The target was a carrier domain-containing protein from Marinobacterium.

Target sequence: MNETAKNSEQILAILKRELGNIAPEADLDALEPSLDVREELDIDSFDFVRYIAAVCETLETDVPEQDYIEFSTLERAQRYLLR

Starting nanobody (VHH), numbered sequentially along the chain: QVQLQESGGGSVQAGGSLKLSCAASGRTSGILLMGWFRQAPGQDREFVATISSLGTTDYADSVKGRFTISRDNAKNTGYLQMNSLKPEDTAVYYCAALRIPGRGLEPEPLYWGQGTQVTVSS

Here is the predicted structure of the unmutated complex.
């Protein structure tokens, strides 16, 4: 993946793909980016952490535990990862 | 590798209380989450509660206000205090743990205990 993998569009696609792996029946295109993904998709904390881990593996980055809250919504996670 | 051993299960009448314990051994440094799931006969396993290494807790709606999760990081042990038990709480309770995720050739698996039976009679 080239430098565009970190652009806003590519990061959002990766987030949605990894969320889809843990919530395969969800309509991720209908998920409002400002809403809490755990509440909207009814996923538990183990799934949430595994989602973050999968995103980190794809992007070859690390996210410390104190920053996991940034992944509560798609828009926060996207903003965090664009830094 | 992490090994998990549950204890504290048993039989109790509705309205009663039980406290489950989960002792972790092996590669216990870096355990991020400890938690509990349960499975009743003929049903899918369901999430009950988690606690992070920072003390952040999460509960299934069905147990909020009745169950309290805690952990003792020095003893590598998690606890589930179950109060106001109902017959629908009857299940095998499984401890689970997840080590800090990271990049690598091998993802961290979810570790499971063998389960402990909780039976609540009406």
């Amino acid at each position: 993946m080239n430098e565009t993998a970190k652009n806003s569009e590519q990061i959002l696609a990766i987030l949605k793909r990894e969320l889809g792996n843990i919530a395969p029946e969800a309509d991720l295109d209908a998920l409002e980016p400002s809403l809490d993904v755990r509440e909207e998709l009814d996923i538990d904390s183990f799934d949430f952490v595994r989602y973050i881990a999968a995103v980190c593996e794809t992007l070859e980055t690390d996210v410390p535990e104190q920053d996991y809250i940034e992944f509560s919504t798609l828009e926060r996670a996207q903003r965090y990862l664009l830094r | 590798q992490v090994q998990l051993q549950e204890s504290g299960g048993g039989s109790v009448q509705a309205g009663g209380s039980l406290k489950l314990s989960c002792a972790a051994s092996g590669r216990t440094s870096g355990i991020l989450l400890m938690g509990w799931f349960r499975q009743a006969p003929g049903q899918d396993r369901e999430f009950v509660a988690t606690i992070s290494s920072l003390g952040t807790t999460d509960y299934a709606d069905s147990v909020k206000g009745r169950f309290t999760i805690s952990r003792d990081n020095a003893k590598n042990t998690g606890y589930l205090q179950m109060n106001s038990l109902k017959p629908e709480d009857t299940a095998v309770y499984y401890c689970a743990a997840l080590r800090i995720p990271g990049r690598g050739l091998e993802p961290e698996p979810l570790y499971w205990g063998q389960g402990t039976q909780v039976t609540v009679s009406s």

Binding was never measured; all structures and outcomes described here are computational predictions.

The first candidate carried G35D in CDR1, and computed binding went down sharply. Gly35 had only grazed the target's Phe46, and with aspartate in its place the binder could not be positioned reliably. Glycine has no side chain, so the swap probably forced both bulk and charge into a tight space beside the aromatic ring. The starting design remained the parent sequence.

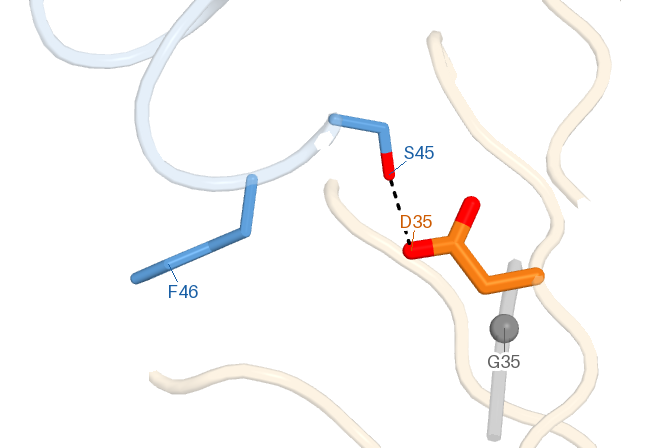
G35D is shown near target Ser45 and Phe46, with the old side chain in gray, the new one in orange and target residues in blue. Here and below, any dashes link polar atoms that lie close in one sampled model; the discussion ignores those that don't recur across predictions.

With L33P, also in CDR1, the nanobody was predicted to bind far more weakly. Leu33 had rested against Ser45, Phe46 and Val49 of the target, whereas the proline variant gave no trustworthy complex and was dropped. Proline has less reach than leucine and constrains the backbone, either of which could have spoiled the fit to this largely hydrophobic patch.

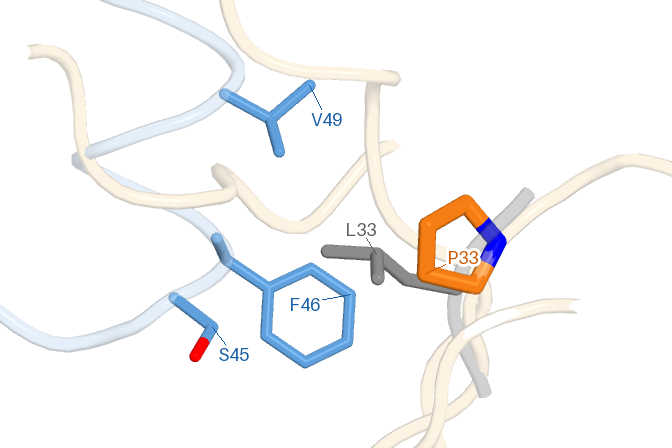
L33P is shown laid onto the earlier design's pose, with target Ser45, Phe46 and Val49.

Arginine at the same position, L33R, caused a large fall in computed binding and was not kept. No dependable arrangement emerged to replace leucine's packing against target Ser45, Phe46 and Val49. Arginine does not lack reach, so the likelier problem was fitting a long, charged side chain against nonpolar groups.

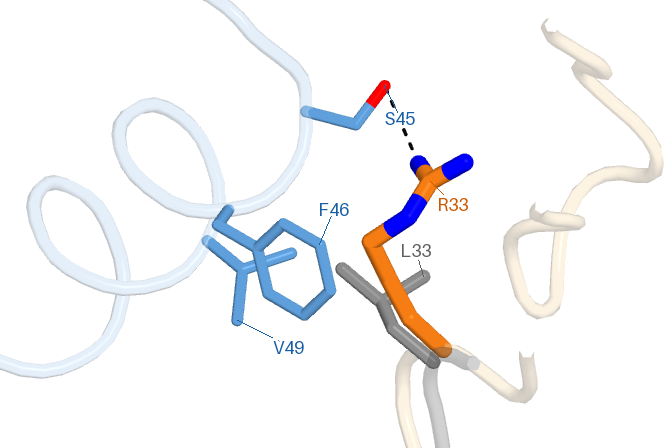
L33R is shown with target Ser45, Phe46 and Val49.

The CDR3 swap E108V left computed binding about the same. Glu108 had made no consistent contact with the target, and valine only brushed its Arg50 and Ala53. The position seemed too peripheral for the loss of a charge to matter, and glutamate was retained.

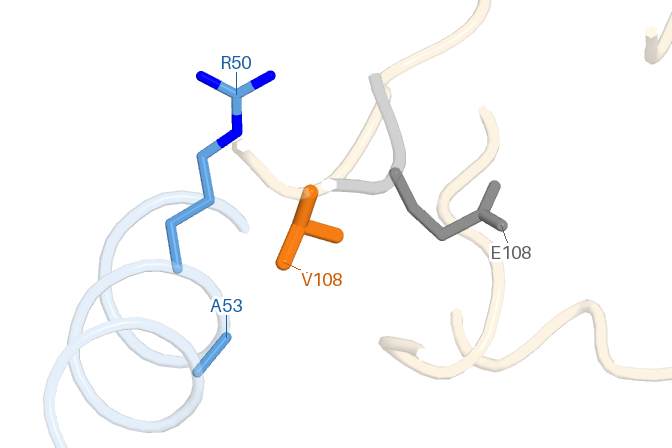
E108V is shown with target Arg50 and Ala53.

Predicted binding hardly moved with R103K, another CDR3 swap. Arg103 had lain against the target's Glu60, while lysine settled beside its Thr61 and Asp62. Both side chains are long, flexible and positive, and either apparently suited this acidic stretch. The parent sequence kept its arginine.

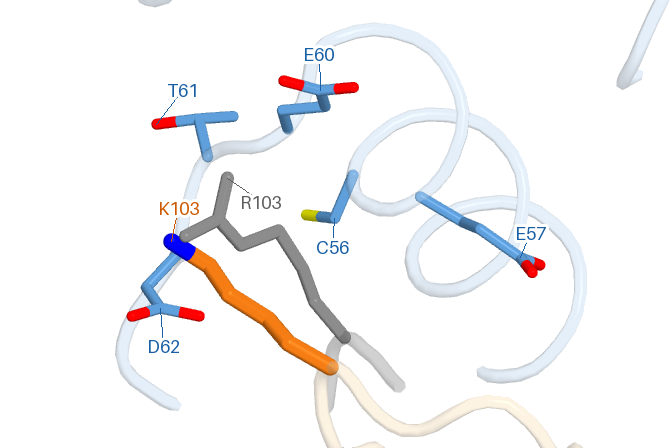
R103K is shown with target Cys56, Glu57, Glu60, Thr61 and Asp62.

The next candidate, E106R in CDR3, was predicted to bind more tightly. Glu106 had lacked a steady partner, but arginine reached Glu57 on a target helix. Elsewhere in the loop, Arg103 gained contact with target Asp62, and Pro107 with target Ala53. Reversing the charge plausibly let CDR3 settle closer to an acidic surface. This candidate became the parent sequence.

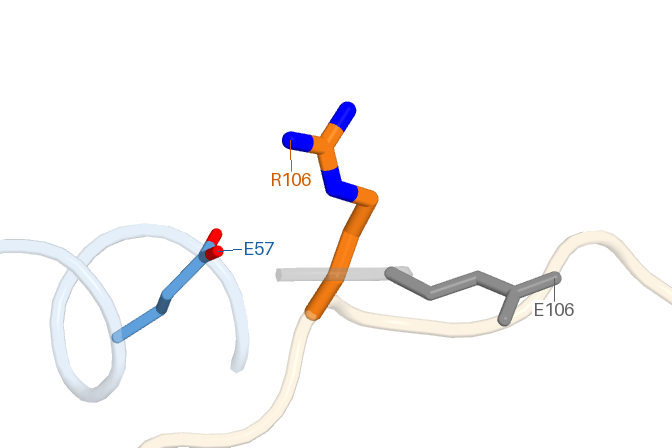
E106R is shown with target Glu57, the old binder being laid onto the new pose.

In CDR2, L54M made no appreciable difference to computed binding. Leu54 had leaned on the target's Glu65. Methionine did the same, touched the neighboring Gln66 and formed a backbone hydrogen bond to Glu65. These added contacts brought no evident benefit, suggesting that either hydrophobic side chain served here, and the swap was not adopted.

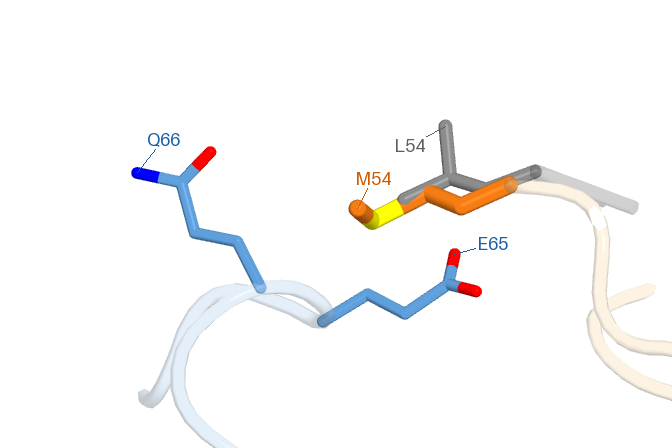
L54M is shown with target Glu65 and Gln66.

Computed binding went down with M34Y in CDR1. Methionine and tyrosine each made only glancing contact with target Phe46, and the binder's Pro101 gained contact with target Ala53, so the contacts did not explain the decline. This position usually points into the nanobody core, where a bulky ring may have disturbed the loop's support. Met34 stayed.

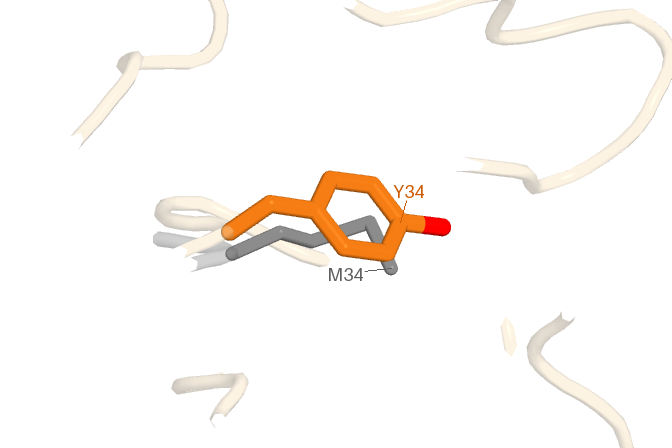
M34Y is shown with no target residue close enough to be drawn.

The R106H candidate was predicted to bind about as tightly as the parent sequence. Like arginine, histidine at this CDR3 position lay against target Glu57, and it also formed a hydrogen bond to it. The earlier gain may therefore have come from replacing an acid with a side chain able to pair with one, without a strict need for arginine. Arg106 was carried forward.

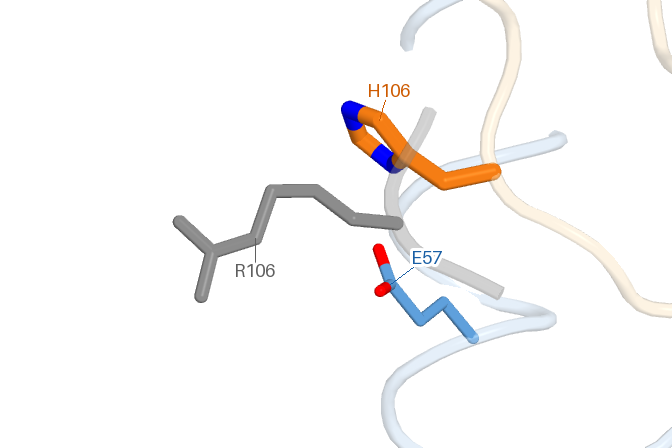
R106H is shown with target Glu57.

L98Y, in CDR3, left predicted binding essentially unchanged. Tyrosine covered the same target residues as leucine: Phe46, Val49 and Arg50. The site evidently had room for an aromatic ring, but the larger side chain found no new partner, and the parent sequence stood.

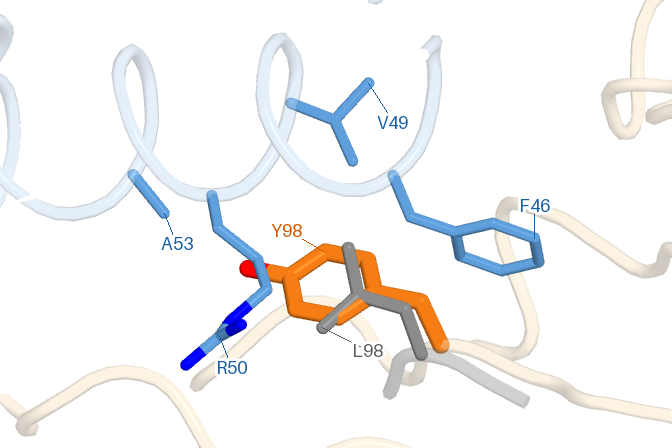
L98Y is shown with target Phe46, Val49, Arg50 and Ala53.

A steep drop in computed binding followed L32P in CDR1. Leu32 had spanned the target's Val49, Glu65 and Tyr68, and the proline variant could not be placed with confidence. As at position 33, lost hydrophobic reach and a distorted loop were both plausible causes. The swap was discarded.

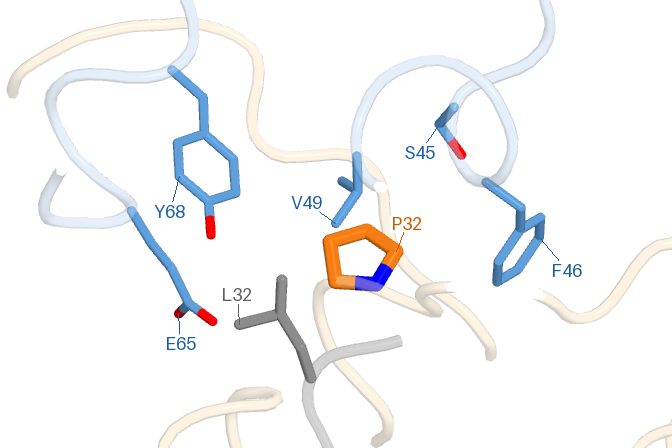
L32P is shown with target Ser45, Phe46, Val49, Glu65 and Tyr68.

With L98R in CDR3, the binder was predicted to bind much more weakly. Leucine's contacts with target Phe46, Val49 and Arg50 gave way to an uncertain placement of the whole binder. Since tyrosine had been tolerated, charge was a likelier cause than size: arginine would sit against nonpolar groups and beside the target's own positive Arg50. Leu98 was retained.

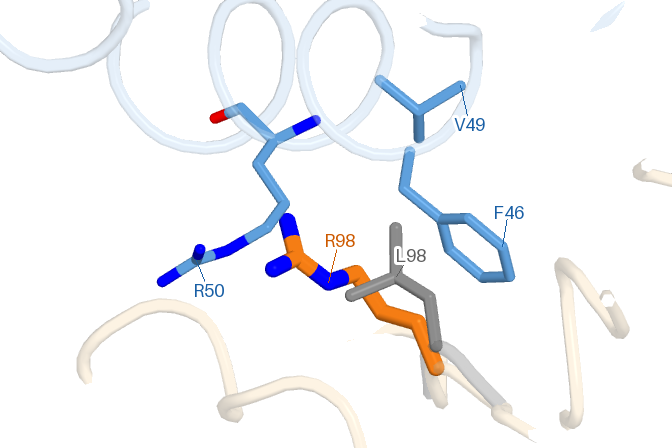
L98R is shown laid onto the earlier design's pose, with target Phe46, Val49 and Arg50.

The next candidate carried S52F in CDR2, and computed binding went up. Ser52 had formed a hydrogen bond to target Glu65. Phenylalanine gave up that bond but spread across the target's Ser45, Val49, Glu65 and Tyr68. Covering this surface between helices with a broad ring was probably worth more than a small polar contact that competes with water. S52F joined E106R in the parent sequence.

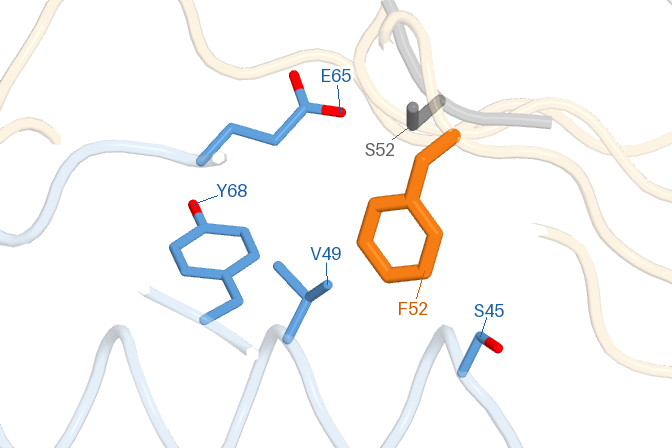
S52F is shown with target Ser45, Val49, Glu65 and Tyr68.

At the adjacent CDR2 position, S53L sent computed binding far down. Ser53 had hydrogen-bonded to target Glu65 through both backbone and side chain, whereas leucine scarcely reached it. The binder also shifted, losing the hydrogen bond from Thr50 to target Ser45, the contact of Leu54 with target Gln66 and the salt bridge from Arg106 to target Glu57. A small polar residue here seemed to help set the orientation of the whole binder, and serine was kept.

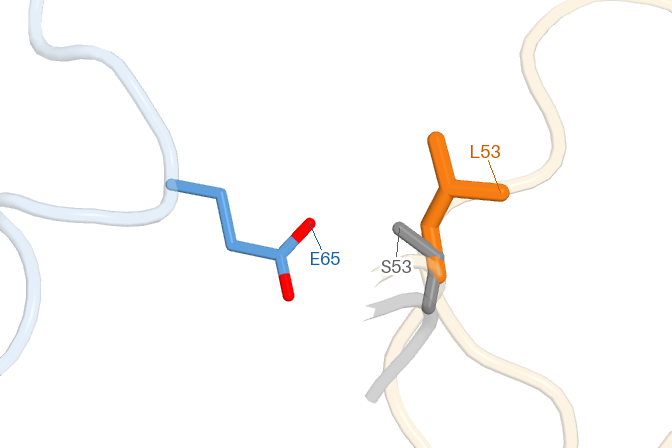
S53L is shown with target Glu65.

L33I in CDR1 had little effect on predicted binding. Isoleucine preserved leucine's packing against target Ser45, Phe46 and Val49, although the binder's Arg103 lost contact with target Asp62. Set beside the proline and arginine results, this suggested that the position needed a hydrophobic side chain of about leucine's size, with some freedom in its branching. The parent sequence was unchanged.

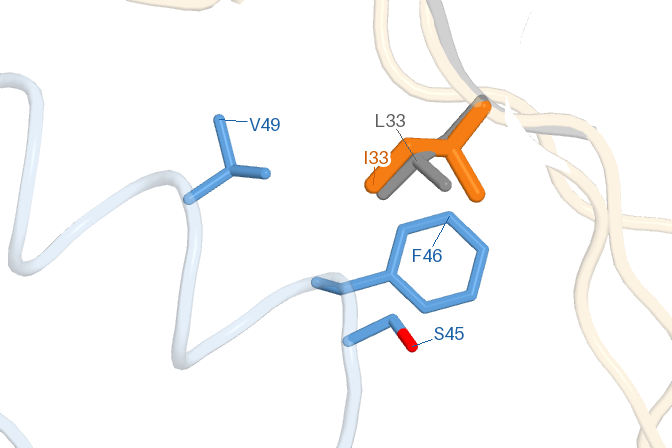
L33I is shown with target Ser45, Phe46 and Val49.

The CDR2 swap F52T gave a candidate predicted to bind far more weakly. Threonine touched target Glu65 and restored a hydrogen bond to it, but lost the ring's contacts with Ser45, Val49 and Tyr68. The binder's Leu32 also parted from target Val49, and Leu33 from target Ser45, while Pro107 gained contact with target Arg50. The result supported the view that coverage mattered more here than hydrogen bonding, and Phe52 stayed.

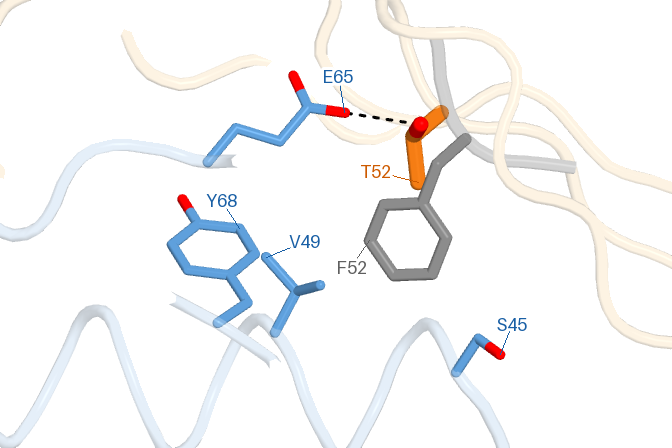
F52T is shown with target Ser45, Val49, Glu65 and Tyr68.

Computed binding rose with P107S in CDR3. Proline had rested on target Ala53, whereas serine only skimmed Ala53 and Arg50, so the local contacts did not account for the gain. Next door, however, Arg106 acquired a salt bridge to target Glu18 and contact with Ala54, and the framework's Phe47 met target Phe46. In exchange, Leu32 lost target Val49, and both Leu33's packing and Thr50's hydrogen bond to target Ser45 disappeared. Removing the rigid proline may have freed the loop to position Arg106 better. This candidate became the parent sequence.

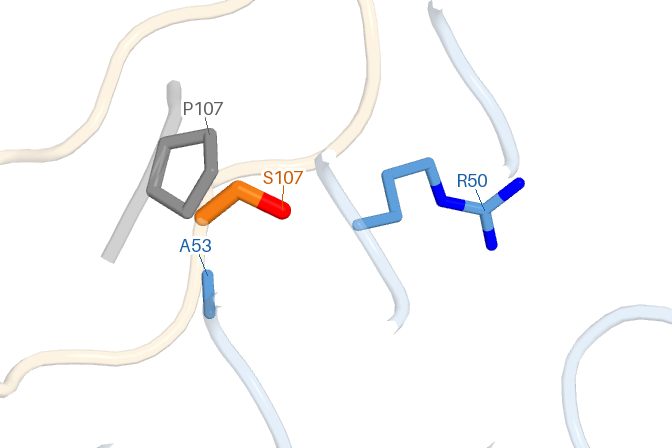
P107S is shown with target Arg50 and Ala53.

In CDR1, L33T lowered computed binding by a wide margin. Leu33 had touched both Phe46 and Val49 of the target, but threonine reached only Phe46. The hydrogen bond from the binder's Ser53 to target Glu65 also switched from backbone to side chain. A shorter, more polar residue probably left the hydrophobic patch poorly covered, and the swap was rejected.

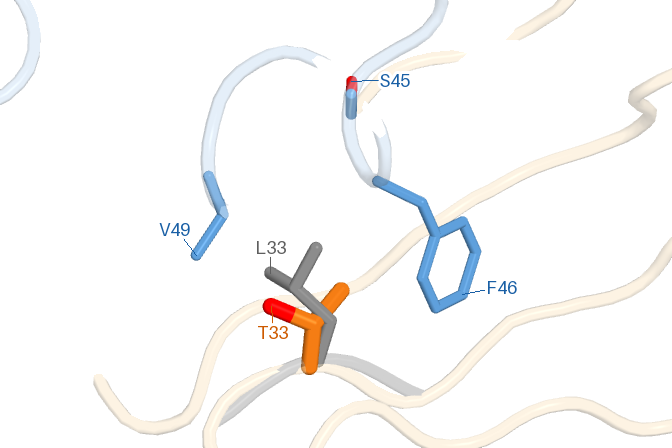
L33T is shown with target Ser45, Phe46 and Val49.

The F52I candidate was predicted to bind much more weakly than the parent sequence. Isoleucine at this CDR2 position kept contact with target Glu65 and Tyr68 but not Ser45 or Val49, and the binder's Phe47 separated from target Phe46. Hydrogen bonds gained from Thr50 to target Ser45 and from Ser53 to target Glu65 did not compensate. Hydrophobicity alone appeared insufficient without the breadth of the ring, and Phe52 was retained.

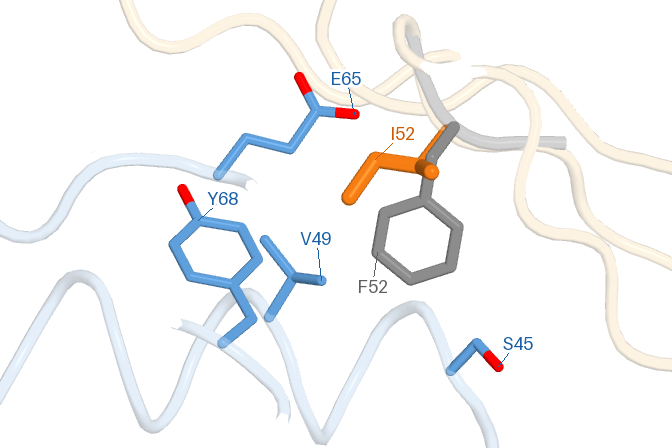
F52I is shown with target Ser45, Val49, Glu65 and Tyr68.

The best design overall combined S52F, E106R and P107S. It was predicted to bind far more tightly than the starting nanobody, and its interface was modelled with confidence.

Final sequence: QVQLQESGGGSVQAGGSLKLSCAASGRTSGILLMGWFRQAPGQDREFVATIFSLGTTDYADSVKGRFTISRDNAKNTGYLQMNSLKPEDTAVYYCAALRIPGRGLRSEPLYWGQGTQVTVSS

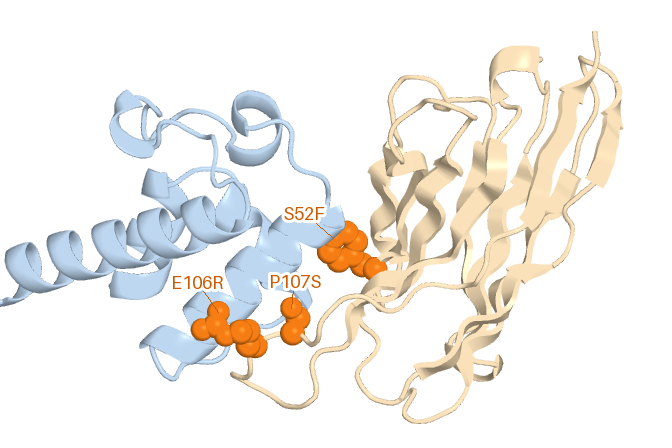
The final complex is shown with the target in pale blue, the binder in pale orange and the side chains that differ from the start as orange spheres.

Taken together, the predictions favored a binder that enclosed the target's Phe46 and Val49 in mostly nonpolar side chains. Binder residues Leu33, Phe37, Phe47, Thr50, Ala96, Leu98 and Leu110 surrounded Phe46. Position 33 did best with leucine or isoleucine, and position 98 accepted leucine or tyrosine. At position 52, an aromatic ring stretching from target Ser45 and Val49 to Glu65 and Tyr68 outperformed serine, threonine and isoleucine, with the binder's Leu32 also lying against Glu65 and Tyr68.

Around this center, the predictions favored polar partners. A small serine at binder position 53 and the backbone at position 54 held target Glu65, while Asp58 hydrogen-bonded to target Ser45. Near target Glu57, position 106 did better with arginine than with glutamate, histidine was comparable to arginine, and serine was preferred to proline beside it. The swaps tried at positions 54, 103 and 108 made little difference. The changes to avoid, according to the predictions, were charge at positions 33, 35 or 98, proline at 32 or 33, a short polar side chain at 33, a bulkier residue at 34 or 53, and loss of the ring at 52.